Q: The target is a DUF1844 domain-containing protein from a Poribacteria bacterium: MAEASNESSDSSQSTQDRPKLPPVDFSAFIAELGMTAVTYLGGYQNPETKEVLVDLEMAKRTIDTIDLLKEKTKGNLTAPESNLLDNTLYNLRMTYIRIANNPPPPPTPGTSESGSEAPSEETKPENE

The starting minibinder is: DDDDDAEEAAEAAQSFDRIFDQLENALENAIRSRRDLSEAERRRELKELREFMREFKRYMVRKFDRFLERRRRRRQ

In silico complex, binder last:
Amino acid sequence: MAEASNESSDSSQSTQDRPKLPPVDFSAFIAELGMTAVTYLGGYQNPETKEVLVDLEMAKRTIDTIDLLKEKTKGNLTAPESNLLDNTLYNLRMTYIRIANNPPPPPTPGTSESGSEAPSEETKPENE
Amino acid sequence: DDDDDAEEAAEAAQSFDRIFDQLENALENAIRSRRDLSEAERRRELKELREFMREFKRYMVRKFDRFLERRRRRRQ
């Protein structure tokens, strides 16, 4: 029983089918979306101000975007990409449920503190 | 109620780190599973992966810092 892991690269170098560079861009893209959703769930905190953002509508929209990508790429992902996507969705959904079951305190009721300044134009994230 | 928000934020922060670690682990395992690489090539690919992960993390942190900074400016 040779359990020796000293078998210097066991298989004959397969050649041609060097796969497969999974597209690093796609995995990074999925991770970026996941981190965006986590940020909307309060998971990114400025270390000095301790400020976090909780926005369940945008979190859900981001999670739904990742789910749409899973549908559109079904059968077309490498194993690492598929694992990242599935784990990200699972963790996001669990976190979303916890935050939704313990919602943040409501903003000042009926207040117009942000009413005159719809954040659509100035809070636009870096587009593209 | 407010304290629960802080607790949920801490758990969400663990999710942020967990996604980053899951990305790195998935890509690392893919490199380790390739039998078409020699030992030196595998080591080189892992080194390049670590460089990519550092740049990716720096990019994401900068992006979210900017995002929060813009929201803070509007609050002031």

A: All structures and binding changes here are computed, not measured.

Q: Assess whether K63M in the binder damages binding.

A: It does; predicted binding suffers. Neither Lys63 nor Met63 gives a reliably placed binder, so contacts cannot explain why. The starting sequence remains the parent, the design on which the next substitutions are made.

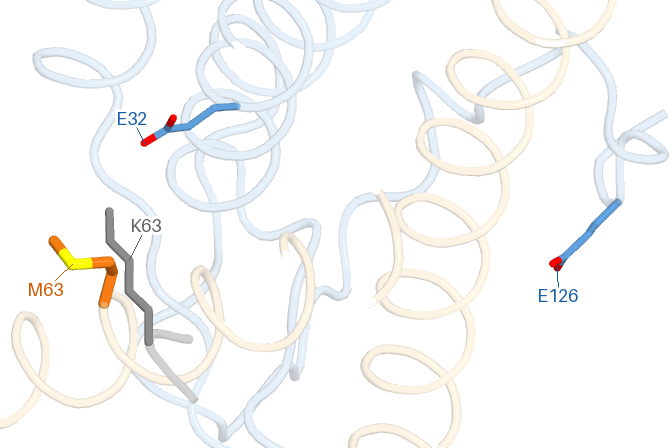
K63M near target Glu32 and Glu126, with the old side chain gray, the new one orange and target residues blue. Throughout, dashed lines are the polar contacts of just the one model drawn; the description keeps to bonds found in a majority of the models.

Q: Characterise the effect of S15T+F67I.

A: Very favourable: predicted binding improves greatly, and the binder now has a defined pose. Thr15, in its first helix, packs against target Val38 and Asn91 and hydrogen-bonds to target Thr95. Threonine keeps serine's hydroxyl and adds a methyl, which may suit this partly polar patch. Ile67, in the second helix, only grazes target Leu53. Neither substitution can be credited alone, and both enter the parent.

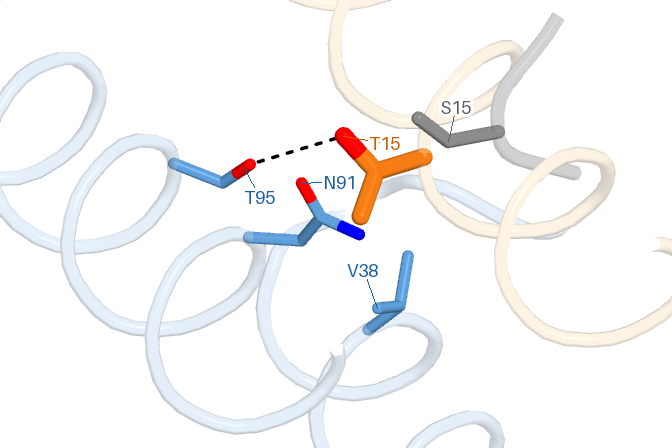
S15T with target Val38, Asn91 and Thr95.

Q: Does L68V reduce the binder's hold?

A: Yes, the predicted hold is reduced. Leu68, in the second helix, rests against target Tyr44, Asn46 and Leu53, whereas Val68 meets only target Glu51. Valine is probably too short for the original patch, and new contacts from binder Lys63 and Ile67 do not compensate. Leucine stays.

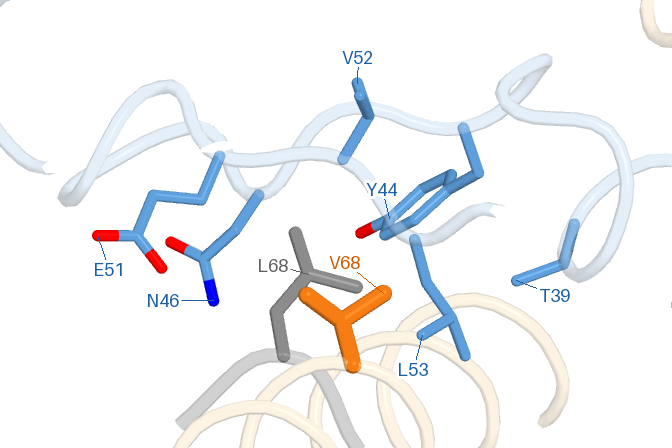
L68V with target Tyr44, Asn46, Glu51 and Leu53.

Q: Would the binder bind better or worse after A26M+Y59W?

A: Much worse, by prediction. In the first helix, Met26 adds target Ser27 and Pro80 to alanine's contact with Leu84. In the second, Tyr59 brushes target Glu32, but Trp59 finds no steady partner. Binder Leu68 also loses target Asn46. The extra bulk may shift the binder, though either substitution could be responsible. Both are dropped.

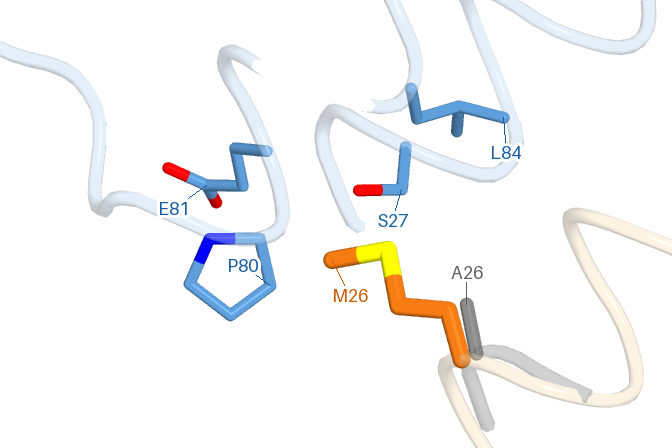
A26M with target Ser27, Pro80 and Leu84, the old binder overlaid on the new pose.

Q: Assess whether F64L damages binding.

A: It doesn't; predicted binding improves. Phe64, in the second helix, touches target Met35, Thr36, Thr39 and Tyr44, and Leu64 keeps just Thr39 and Tyr44. Elsewhere, binder Asp5 gains target Pro105, binder Glu8 hydrogen-bonds to target Asn102, and binder Phe56 reaches target Ala31. The smaller side chain may let both helices settle better. F64L is kept.

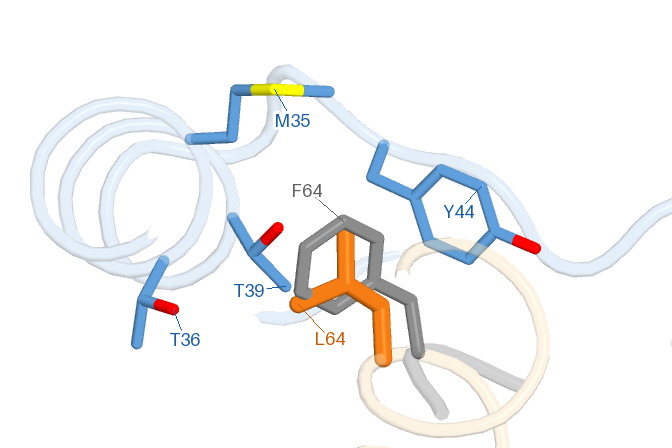
F64L with target Met35, Thr36, Thr39 and Tyr44.

Q: Characterise the effect of D4I.

A: Favourable: modelled binding improves. Asp4, in the binder's N-terminal loop, has no lasting contact, while Ile4 packs against target Val54 and Ile99. Covering these hydrophobic side chains plausibly outweighs the loss of binder Asp5's contact with target Pro105. This design becomes the parent.

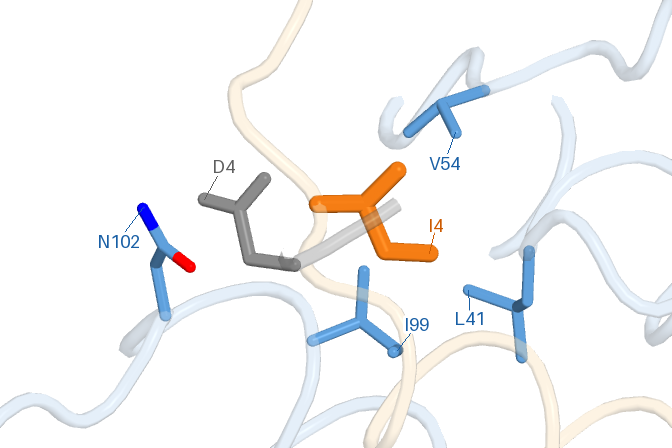
D4I with target Val54 and Ile99, the old binder overlaid on the new pose.

Q: Does D3V reduce the hold?

A: No, the predicted hold is about the same. Asp3, in that same loop, skims target Asn102, and Val3 skims Asn102 and Pro104. A hydrophobic side chain seems to offer little when it buries so little surface. Aspartate stays.

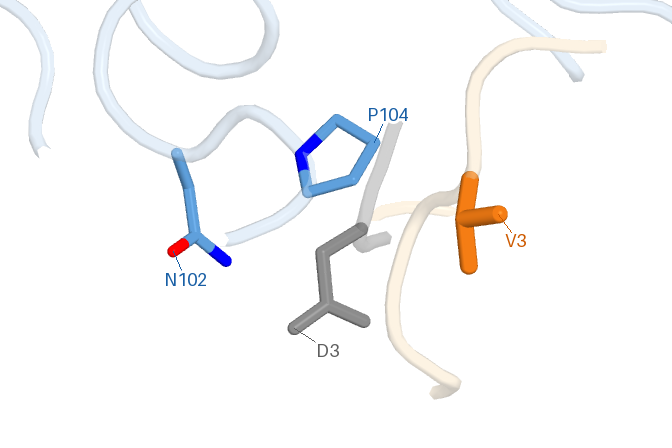
D3V with target Asn102 and Pro104.

Q: Would binding be better or worse after D3P+L27D+V61L?

A: Worse, the prediction says. Pro3 packs against target Val54, and Leu61, in the second helix, turns valine's light touch on target Tyr44 into packing. In the first helix, however, Asp27 puts a negative charge beside target Asp25, which leucine only grazed. Repulsion is a plausible cause, but it is not isolated. None is kept.

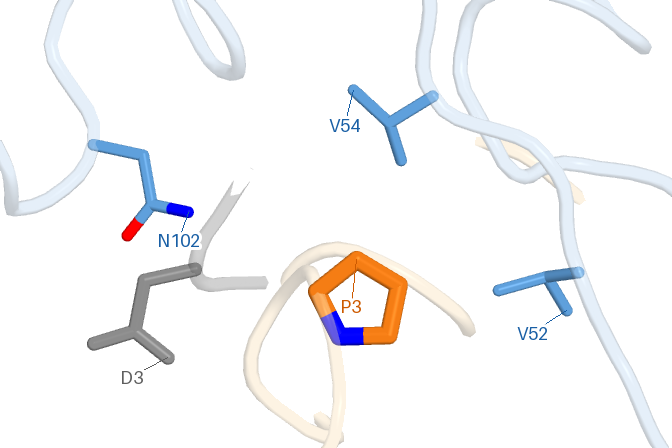
D3P with target Val52, Val54 and Asn102.

Q: Assess whether D2S+E55L+R71L damages binding.

A: It doesn't; computed binding improves. Asp2 hardly touches target Val54, whereas Ser2 packs against target Val52 and hydrogen-bonds to its backbone. Binder Asp3 now makes a backbone-to-backbone hydrogen bond with Val52, bonds to the Val54 backbone and packs against target Leu53, fastening loop to loop.

In the second helix, Leu55 packs against target Lys20 and Pro22, which glutamate only brushed. Leu71 gives up arginine's salt bridge to target Asp55, but still touches Asp55 and Leu53 and adds Tyr40, while binder Leu68 loses Leu53. The gain belongs to the set, and all three enter the parent.

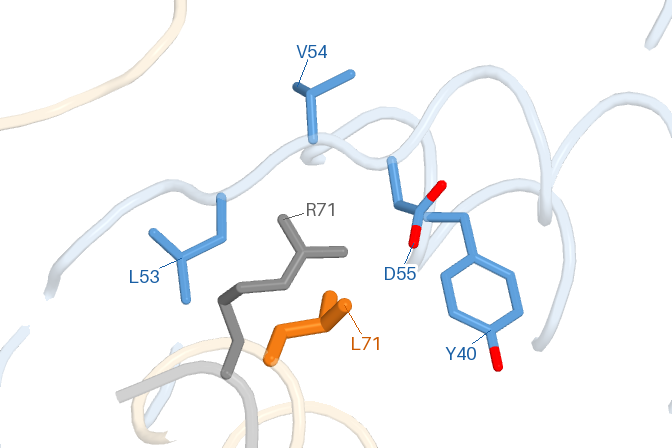
R71L with target Tyr40, Leu53, Val54 and Asp55.

Q: Characterise the effect of F20L+Q22H.

A: Neutral: predicted binding is essentially unaltered. Both lie in the first helix. Leu20 packs against target Met35 as phenylalanine does, and His22 exchanges glutamine's hydrogen bond to target Asn91 for packing against Asn87. Binder Leu64 trades target Thr36 for Met35. These look like even exchanges, and the parent stands.

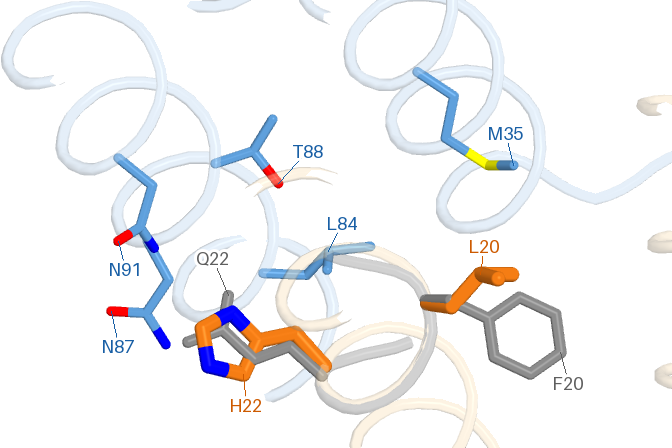
F20L+Q22H with target Met35, Asn87 and Asn91.

Q: Does F16H reduce the hold?

A: Yes, the predicted hold is greatly reduced. Phe16, in the first helix, lies against target Met35, Val38, Gly43 and Tyr44. His16 loses only Gly43, but its smaller, polar ring probably suits this hydrophobic site poorly. Binder Ser2 and Asp3 also lose their hydrogen bonds to target Val52, although binder Ile67 gains target Thr36 and Thr39. Phenylalanine stays.

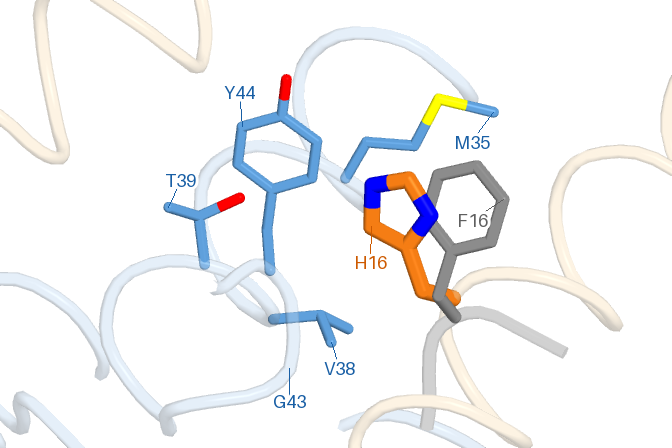
F16H with target Met35, Val38, Gly43 and Tyr44.

Q: Would binding be better or worse after F20E?

A: Neither; it is expected to be similar. Glu20 only grazes target Met35, where Phe20 packs, and binder Leu64 loses target Thr36. Tolerance of a charge suggests that position 20 sits at the rim and contributes little. The parent is unchanged.

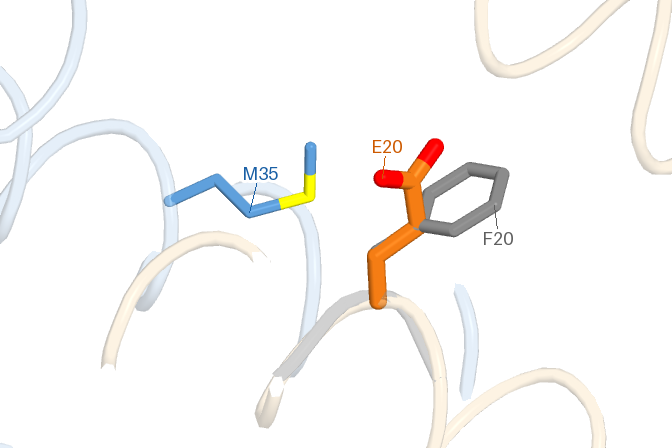
F20E with target Met35.

Q: Assess whether D1Q+A13F+T15P damages binding.

A: It does; predicted binding suffers. Asp1 lightly touches target Glu51 and Val52, and Ala13 target Gly43, but neither replacement holds a contact. Pro15 loses threonine's packing and its hydrogen bond to target Thr95, and the binder loop's bonds to target Val52 go too. Proline lacks a backbone NH and may distort the first helix, though its share is not isolated. All are dropped.

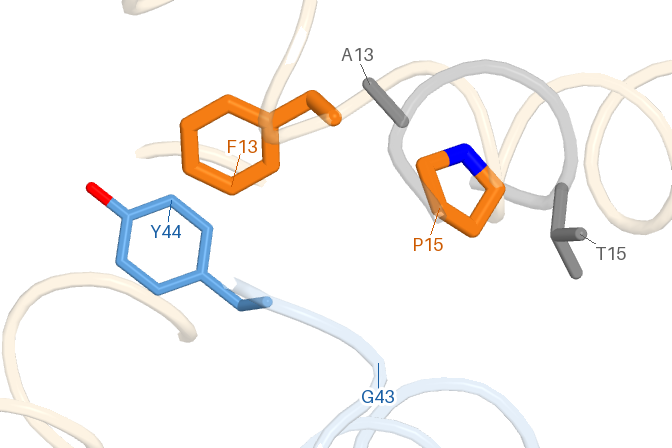
A13F and T15P with target Gly43 and Tyr44, the old binder overlaid on the new pose.

Q: Characterise the effect of F16V+L64I+I67V.

A: Very unfavourable: modelled binding falls sharply. Val16 loses target Met35 and Gly43, Ile64 loses target Thr36 and Thr39, and Val67 adds Thr39 to its contact with target Tyr40. The binder loop again loses its bonds to target Val52. Shorter or differently branched side chains probably underfill the central interface. This agrees with F16H, without proving position 16 responsible. None is kept.

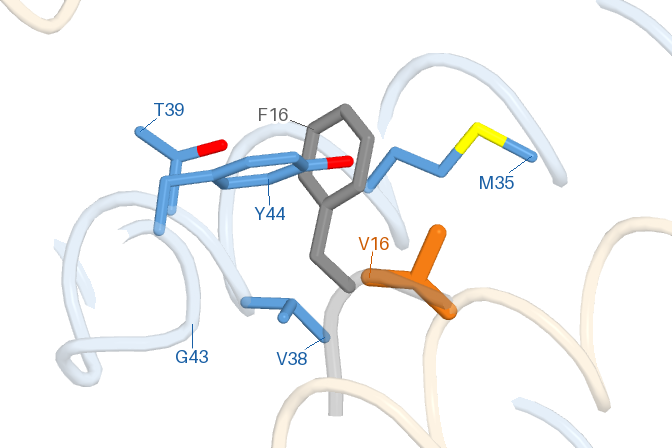
F16V with target Met35, Val38, Gly43 and Tyr44.

Q: Does D1S reduce the hold?

A: No, the computed hold is much the same. Ser1, like Asp1, only brushes target Glu51 and Val52, so charge at the binder's tip seems unimportant. Aspartate stays.

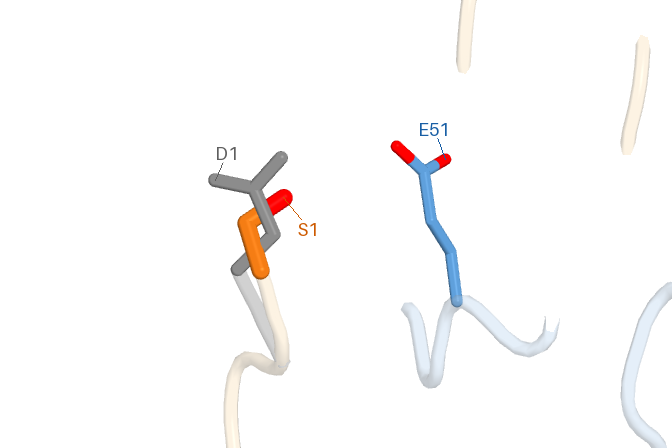
D1S with target Glu51.

Q: Would binding be better or worse after A12K?

A: Far worse, as predicted. Ala12, in the first helix, sits lightly against target Val38, Leu41, Gly42, Gly43 and Thr95. Lys12 contacts only Gly43, and the binder loop's bonds to target Val52 disappear. Alanine's faint contacts probably mark a tight space that a long, charged side chain cannot enter. Alanine stays.

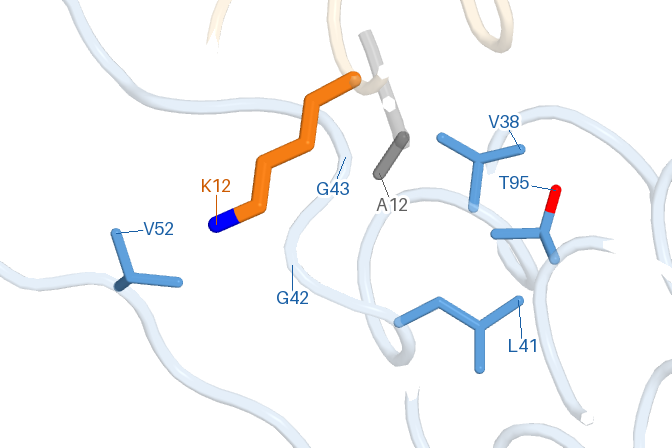
A12K with target Val38, Leu41, Gly42, Gly43 and Thr95.

Q: Assess whether E11T+F56Y damages binding.

A: It doesn't; predicted binding is stable. Thr11, in the first helix, still touches target Arg98 but loses glutamate's salt bridge, while binder Glu8 gains contact with Arg98. In the second helix, Tyr56 keeps packing against target Pro22, Ala28 and Met35, and trades packing on Ala31 and Glu32 for hydrogen bonds to the Ala28 and Glu32 backbones. The changes may cancel, or each may matter little. The parent stands.

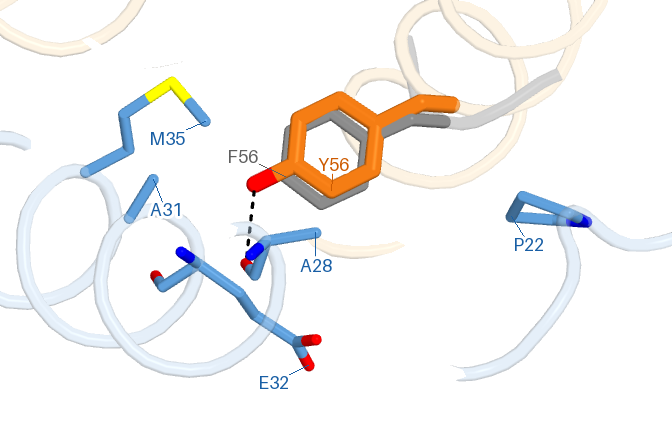
F56Y with target Pro22, Ala28, Ala31, Glu32 and Met35.

Q: Which design is best overall?

A: The one carrying D2S+D4I+S15T+E55L+F64L+F67I+R71L, which has a confidently modelled interface and is predicted to bind far better than the start: DSDIDAEEAAEAAQTFDRIFDQLENALENAIRSRRDLSEAERRRELKELREFMRLFKRYMVRKLDRILERLRRRRQ

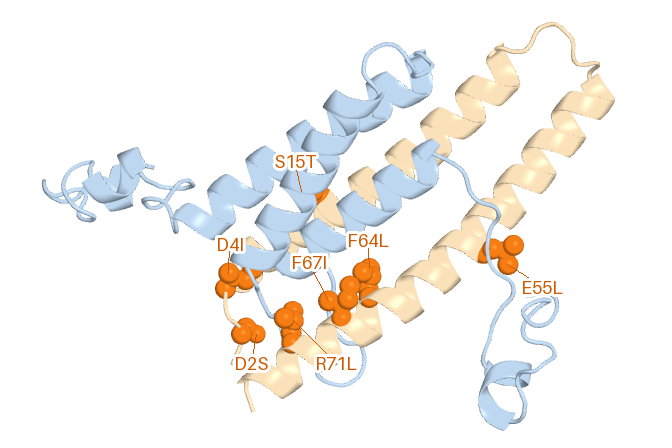
The final complex, target pale blue and binder pale orange, with side chains that differ from the start as orange spheres.

Q: What does this target want from a binder?

A: The predictions favour a hydrophobic centre over target Met35, Val38, Thr39 and Tyr44, with a large nonpolar ring at binder position 16 and leucines at 64 and 68. Beside it they favour small Ala12, and Thr15 bonding to target Thr95. In the binder's loop, they favour hydrophobic Ile4 against target Val54 and Ile99, with Ser2 and Asp3 bonding to the target backbone. The best design also covers target Pro22 with Leu55 and aromatic Phe56, and target Tyr40 with Ile67 and Leu71, though these are not tested singly.

Binder positions 1 and 20 appear tolerant. The predictions disfavour a long, charged side chain at 12, a polar ring at 16 and a shorter side chain at 68. Less certainly, since they come in combinations, they disfavour proline at 15, valine at 16, added bulk at 26 and 59, and a negative charge beside target Asp25.